Side-chain swaps in a minibinder against an archaeal metalloprotease

The target is a metalloprotease, or possibly one domain of it, from an unclassified member of Candidatus Hadarchaeia.

Target sequence: MNLKLKRDGLRAIDGHALKNFPRECCGLLLGKFGKNVIEVEEVVEAENVLGSPVAFEVDAELVFKAIKRAEKSGLELVGIYHSHPNIAAYVSSRDSEIMKLWQGFAWLIVSAAKERVVERKAYMPKDGEIGELEIAVM

Starting binder sequence: NEEEEEEEEEEIYLELEDYFLRRAERVYRDRGIDNEETREKLRELRREFRENPHAFRLYLRFAFPPDFR

Predicted starting complex, target first:
Amino acid sequence: MNLKLKRDGLRAIDGHALKNFPRECCGLLLGKFGKNVIEVEEVVEAENVLGSPVAFEVDAELVFKAIKRAEKSGLELVGIYHSHPNIAAYVSSRDSEIMKLWQGFAWLIVSAAKERVVERKAYMPKDGEIGELEIAVM
Amino acid sequence: NEEEEEEEEEEIYLELEDYFLRRAERVYRDRGIDNEETREKLRELRREFRENPHAFRLYLRFAFPPDFR
Repeated sequence: MNLKLKRDGLRAIDGHALKNFPRECCGLLLGKFGKNVIEVEEVVEAENVLGSPVAFEVDAELVFKAIKRAEKSGLELVGIYHSHPNIAAYVSSRDSEIMKLWQGFAWLIVSAAKERVVERKAYMPKDGEIGELEIAVM
Repeated sequence: NEEEEEEEEEEIYLELEDYFLRRAERVYRDRGIDNEETREKLRELRREFRENPHAFRLYLRFAFPPDFR
């Protein structure tokens, strides 16, 4: 299964991560679910209300407005992204329990160093486990 | 005023709670795992959110709070 993003969307996510380094950045992915693909049509940058290098929290009003706008455009919330400043894009077993509560959403993690994104990985809960998604650029 | 803003924020959280719980139900159904175990998990979450107004706000602290790293 693939998480497909536009080149400009991926660049925006990387830039957001680098601009906020060493703090975690976060944001929303709006798009459509396909049979073997999750297509991201729009990236919504969010402010990490915690301002932390090891945690993030998204403003609820931003999530609400994004969902309502997406519905008007025939899109839906398909995922969430955040950055790992100086931390690899791993999902611990404890992290996976939170992801399992967010059924049907893709999780894009970008591992950032001070001057560049080091790696990107995407995940989704499936069948009681966390599966990795292949990232594809469209 | 502050009372009106707090009531509007509470309404937003209630709508988000409902959105995510209904979405989880749809996902379970589409995957063929809409069974008593998954329905009970959703009932427990809904009950927790209703009994503790801050519980859903902690749920919105997506994936990677400090205690999980």

All structures and effects on binding described here are computed predictions, not laboratory measurements.

The first mutant, R57L in the binder's third helix, ranks level with the starting design, which remains the incumbent. The swap trades a long, positively charged side chain for a hydrophobic one. Neither design is placed reliably on the target, so there are no old or new contacts to compare.

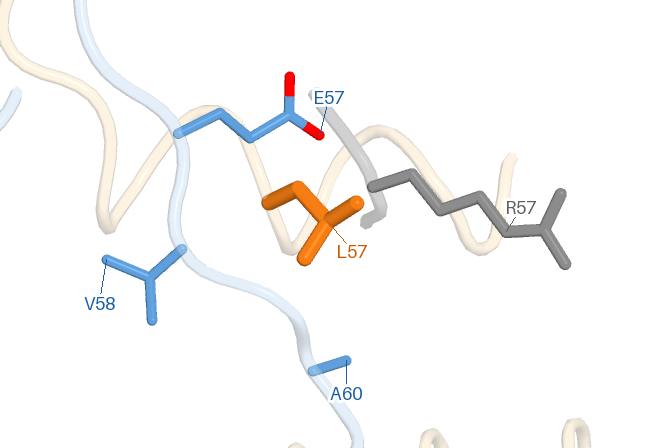
The binder's R57L swap near target E57, V58 and A60, with the old side chain in gray, the new one in orange and target residues in blue. The close-ups each come from a single predicted structure, whose polar contacts are dashed; a bond that most other predictions lack is treated as absent in the text.

Y19S, in the first helix, scores below the incumbent and is dropped. Serine keeps a hydroxyl group but gives up the aromatic ring, and it is a poorer helix former. Either change could matter, although the docking is too uncertain before and after to link the loss to a target residue.

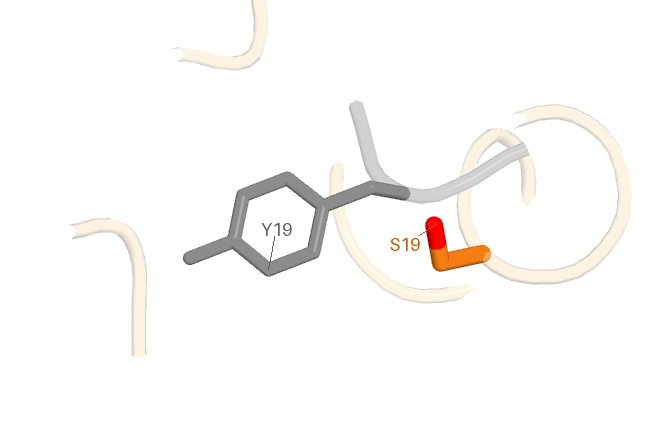
Y19S, with the old binder laid onto the new pose and no target residue close enough to draw.

With R61H, in the third helix, the ranking is essentially unchanged and the incumbent stays. Histidine is shorter than arginine and mostly neutral, so the positive charge seems dispensable in this background. The binder still has no well-defined position on the target.

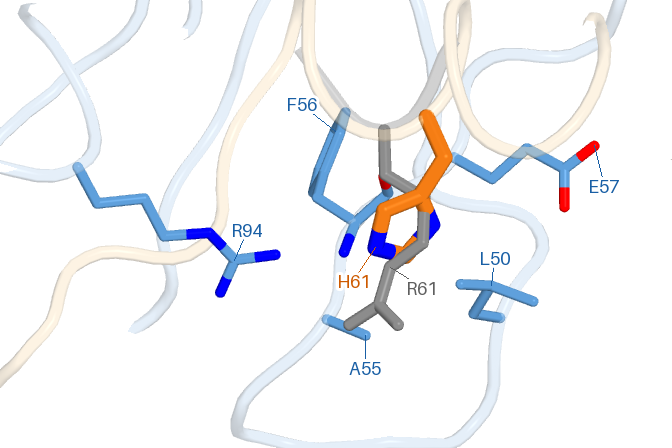
R61H, shown with target L50, A55, F56, E57 and R94.

Y19Q is computed to be unfavorable and is not kept. Glutamine is longer than serine and sits comfortably in helices, yet it also falls short of tyrosine. The two swaps share the loss of the ring, which suggests that a broad aromatic surface is useful here, though no dependable contacts confirm it.

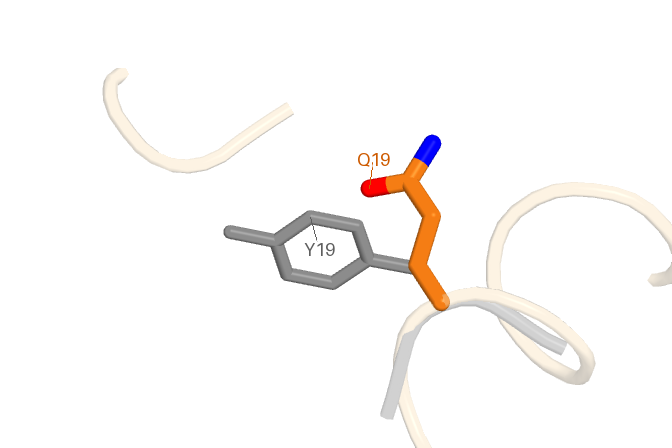
Y19Q, with the old binder superposed on the new pose and no target residue within drawing range.

R69Q, at the binder's C-terminus, scores on a par with the incumbent, which is retained. Removing a charge from the end of a loop is a mild change, and it leaves the binding mode as unresolved as before.

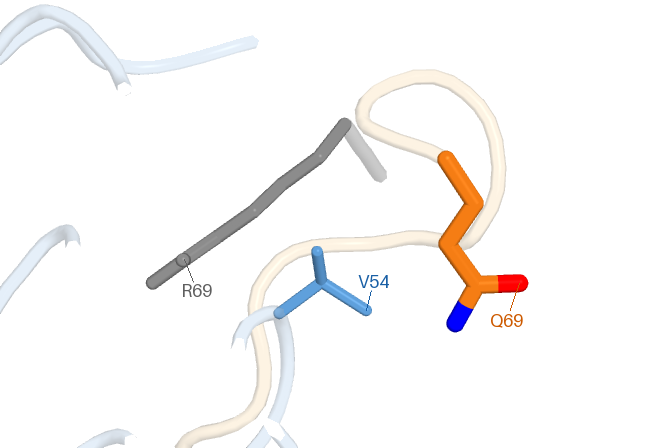
R69Q near target V54, with the old binder laid onto the new pose.

The mutant Y19S/F20Y/R69S ranks worse and is set aside. It removes the ring at binder position 19, adds a hydroxyl to the neighboring ring and shortens the terminal side chain. Y19S is unfavorable alone and could account for the decline, but with no trustworthy pose the roles of the other two swaps stay open.

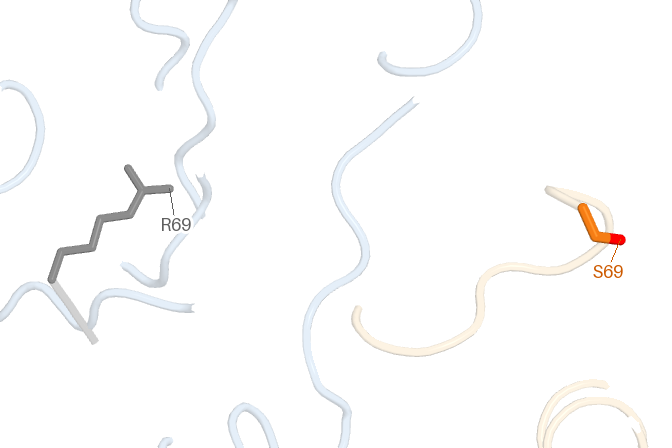
R69S, with the old binder overlaid on the new pose and no target residue near enough to show.

F20W also scores below the incumbent, so phenylalanine stays in the first helix. Tryptophan preserves aromatic character but is bulkier and carries a polar NH group. Aromaticity alone is evidently not enough at this position, although the uncertain placement offers no specific clash to blame.

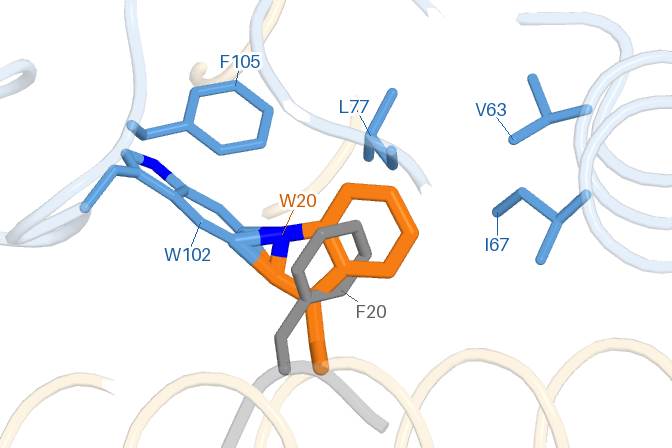
F20W, shown with target V63, I67, L77, W102 and F105.

F20M/R23A/F68P is computed to be unfavorable and is discarded. The binder's first helix loses a ring and a positive charge, while its tail exchanges another ring for a backbone-restricting proline. The complex remains poorly defined, and the cost cannot be divided among the swaps.

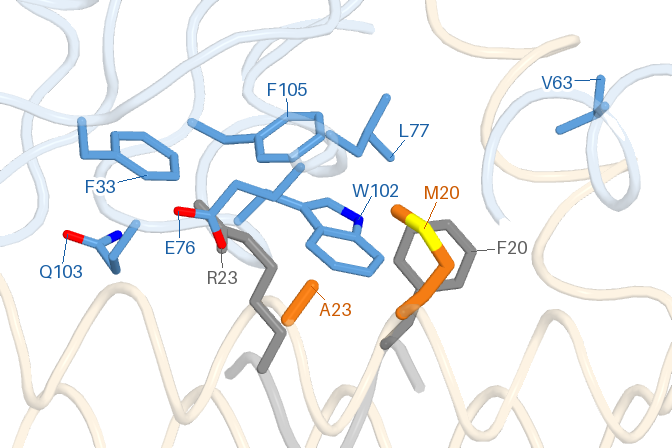
F20M and R23A, shown with target F33, V63, E76, L77, W102, Q103 and F105.

E15P ranks worse than the incumbent and goes no further. Proline lacks the backbone NH needed for helical hydrogen bonding, so it may distort the binder's first helix as well as removing a negative charge. This is an inference from general chemistry, since neither design yields reliable contacts.

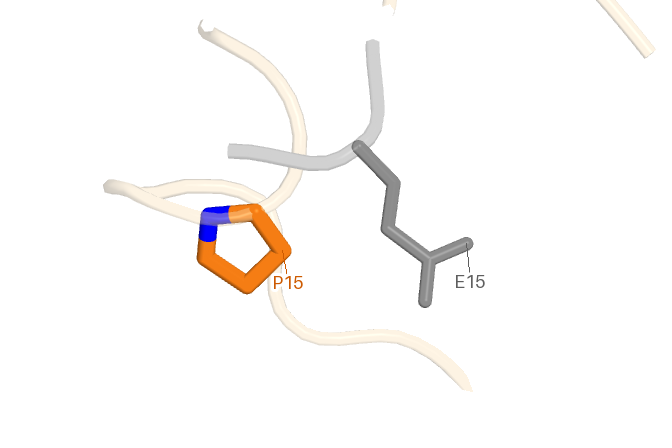
E15P, with the old binder laid onto the new pose and no target residue close enough to draw.

For Y13F/F62Y/F68M the computed effect is neutral, and the incumbent holds. The mutant removes a hydroxyl from the first helix, adds one to the third and keeps the tail hydrophobic. These conservative swaps may each matter little or may offset one another, and the docking stays ambiguous.

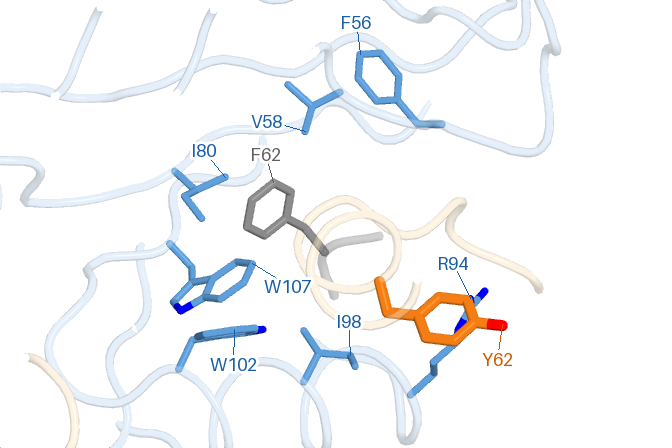
F62Y, shown with target F56, V58, I80, R94, I98, W102 and W107.

I12L/V27L/R61V scores below the incumbent and is not carried forward. Two aliphatic side chains change shape in the first helix, and the third helix receives a beta-branched valine, which helices accommodate less readily than arginine. No swap is isolated, and no credible pose shows which is responsible.

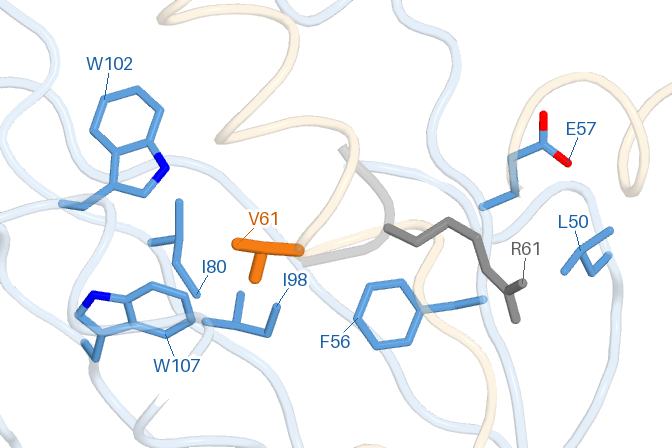
R61V, shown with target L50, F56, E57, I80, I98, W102 and W107.

T38N, in the second helix, ranks better and becomes the incumbent. The binder now takes up a defined position on the target, yet its N38 only grazes target D127, too slight a contact to explain the gain. Replacing beta-branched threonine with asparagine may instead alter the local backbone and help the binder present its other helices.

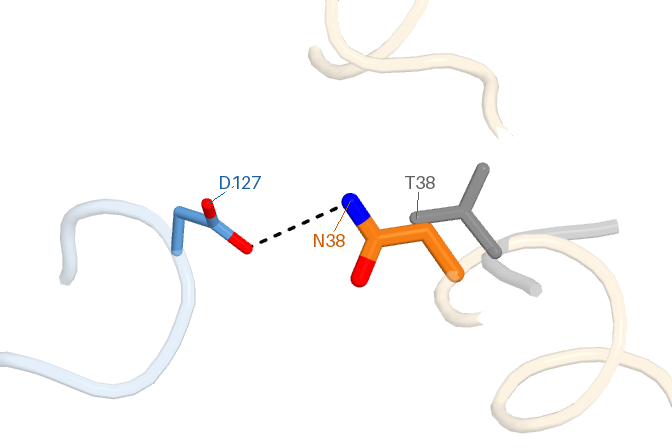
T38N, shown with target D127.

On this background F62H, in the third helix, scores about even with the incumbent and is not adopted. Binder F62 lies against target F56, I80, I98, W102 and W107 and shares a backbone-to-backbone hydrogen bond with target F56. The smaller, more polar histidine retains only I98, and the pose shifts. Binder L60 gains target V58 and binder F64 gains target C26 and L28, while binder F20 loses target V63 and both F20 and L21 lose target L101. The new hydrophobic contacts plausibly compensate for the old, so an unchanged ranking can conceal a rearranged interface.

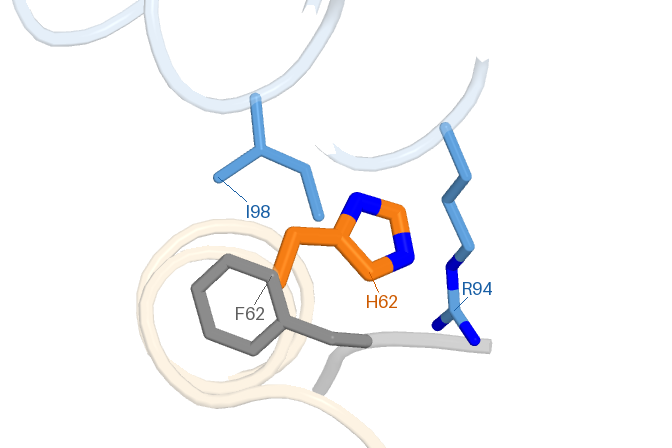
F62H with target R94 and I98, the old binder laid onto the new pose.

L16Y/L21F/Y28H ranks far worse, and the T38N design stays in place. All three swaps alter contact residues of the first helix: binder L16 rests on target A60, V63 and F64, binder L21 on target L101, and binder Y28 on target Q103. In the mutant the defined pose is lost. Rings may be too bulky where the leucines sit against nonpolar target residues, or histidine may replace tyrosine poorly, but the combination does not separate these explanations.

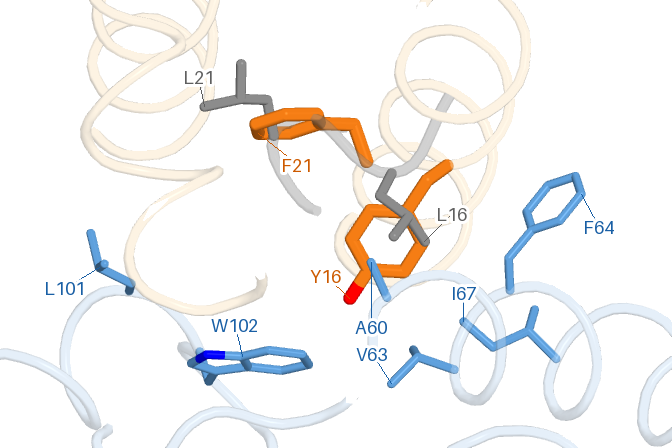
L16Y and L21F, shown with target A60, V63, F64, I67, L101 and W102.

R61W is computed to be unfavorable and is left behind. Binder R61 lies along target L50 and E57, a pairing that suits a flexible aliphatic stem with a positive tip. With tryptophan the binder can no longer be docked reliably. Since the smaller histidine is tolerated in the starting design, bulk or hydrophobicity seems a likelier cause than lost charge alone, though the backgrounds differ.

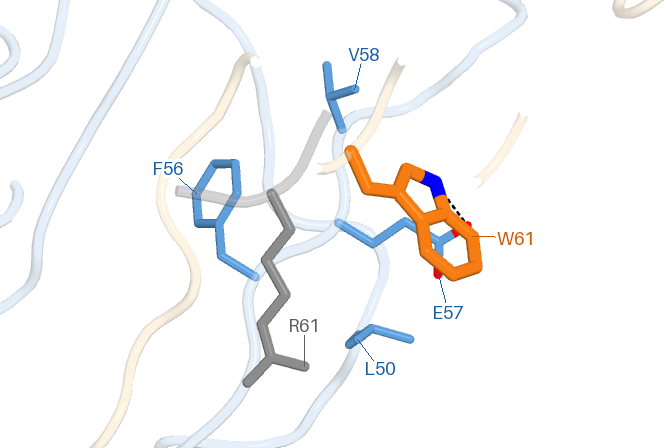
R61W, shown with target L50, F56, E57 and V58.

P65D, in the loop after the third helix, scores far above the incumbent and replaces it, with T38N retained. The binder's proline merely brushes target Y90, whereas the aspartate rests against target V54. Its neighbors gain as well: binder F64 meets target P85 and makes a backbone hydrogen bond to target Y90, and binder F68 reaches target A55. No salt bridge appears for the aspartate, so the predicted benefit probably comes from freeing the backbone of the proline ring and letting the flanking phenylalanines settle on the target.

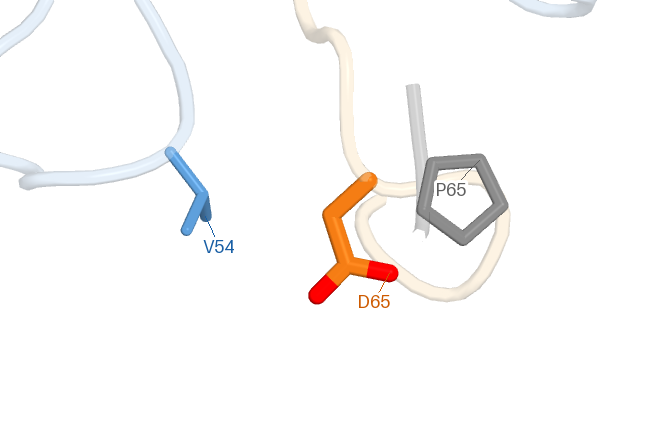
P65D, shown with target V54.

E17A/A63F/P66I ranks better than the T38N/P65D design, and all three swaps are kept. Binder position 17 has no persistent target contact as either residue, and position 66 loses a faint contact with target S93. Binder A63 touches target A55 and R94 and makes a backbone hydrogen bond to target S92. F63 instead nestles among target L77, I80, W102, F105 and W107, a hydrophobic cluster well suited to a phenyl ring.

The pose shifts with these swaps. Binder Y19 now leans on target L77 and hydrogen-bonds to its backbone, binder L21 moves from target L101 to W102, and binder F20 leaves target V63 and L101. The contacts make A63F the most plausible source of the gain, but no mutant tests it alone, and the other swaps may contribute through the binder's own conformation.

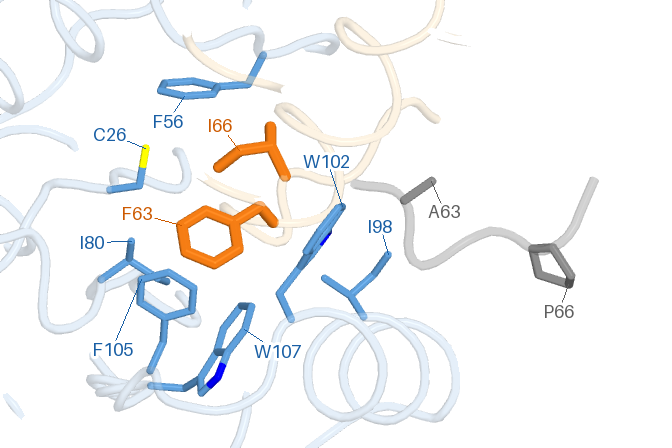
A63F and P66I with target C26, F56, I80, I98, W102, F105 and W107, the old binder laid onto the new pose.

The best design overall is therefore E17A/T38N/A63F/P65D/P66I, which ranks far better than the start and has a confidently predicted interface.

Final binder sequence: NEEEEEEEEEEIYLELADYFLRRAERVYRDRGIDNEENREKLRELRREFRENPHAFRLYLRFFFDIDFR

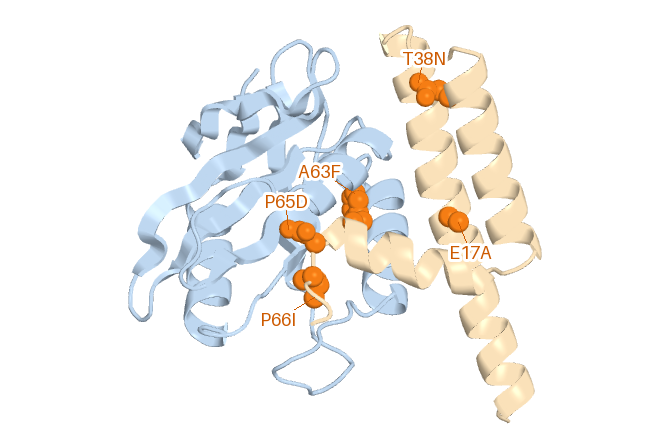
The whole final complex, with the target in pale blue, the binder in pale orange and the side chains that differ from the start as orange spheres.

The predictions favor a binder that covers this target's hydrophobic surface with two helices. In the third helix, binder F63 fills the cluster around target L77, I80, W102, F105 and W107, and binder F64 lies against target C26, L28, V58, V63 and I80. Binder F56, Y59 and F62 add aromatic cover over target I98, L101 and W102. In the first helix, aliphatic I12 and L16 meet the target helix bearing A60 and F64, and L21 meets target W102. Tyrosine is favored at binder position 19, where it both covers target I67 and L77 and bonds to the L77 backbone, and phenylalanine at position 20, against target L77, W102 and F105.

Around this core, the modelled interface uses complementary polar groups, although their individual worth is largely untested. Binder E15 forms a salt bridge with target K68, binder R23 and R26 with target E76, and binder R57 with target E57. Binder Y28 hydrogen-bonds to the backbone of target K100 and L101, and binder R31 to target Q103 and the backbone of P125. The predictions also prefer asparagine to threonine at binder position 38 and aspartate to proline at 65, perhaps for conformational reasons. They disfavor proline at 15, serine or glutamine at 19, tryptophan at 20 or 61, and the combined replacement of L16, L21 and Y28 by tyrosine, phenylalanine and histidine. Added bulk appears most promising where a small residue can grow into a nonpolar site, as at position 63, and risky where the existing side chain already fits the target.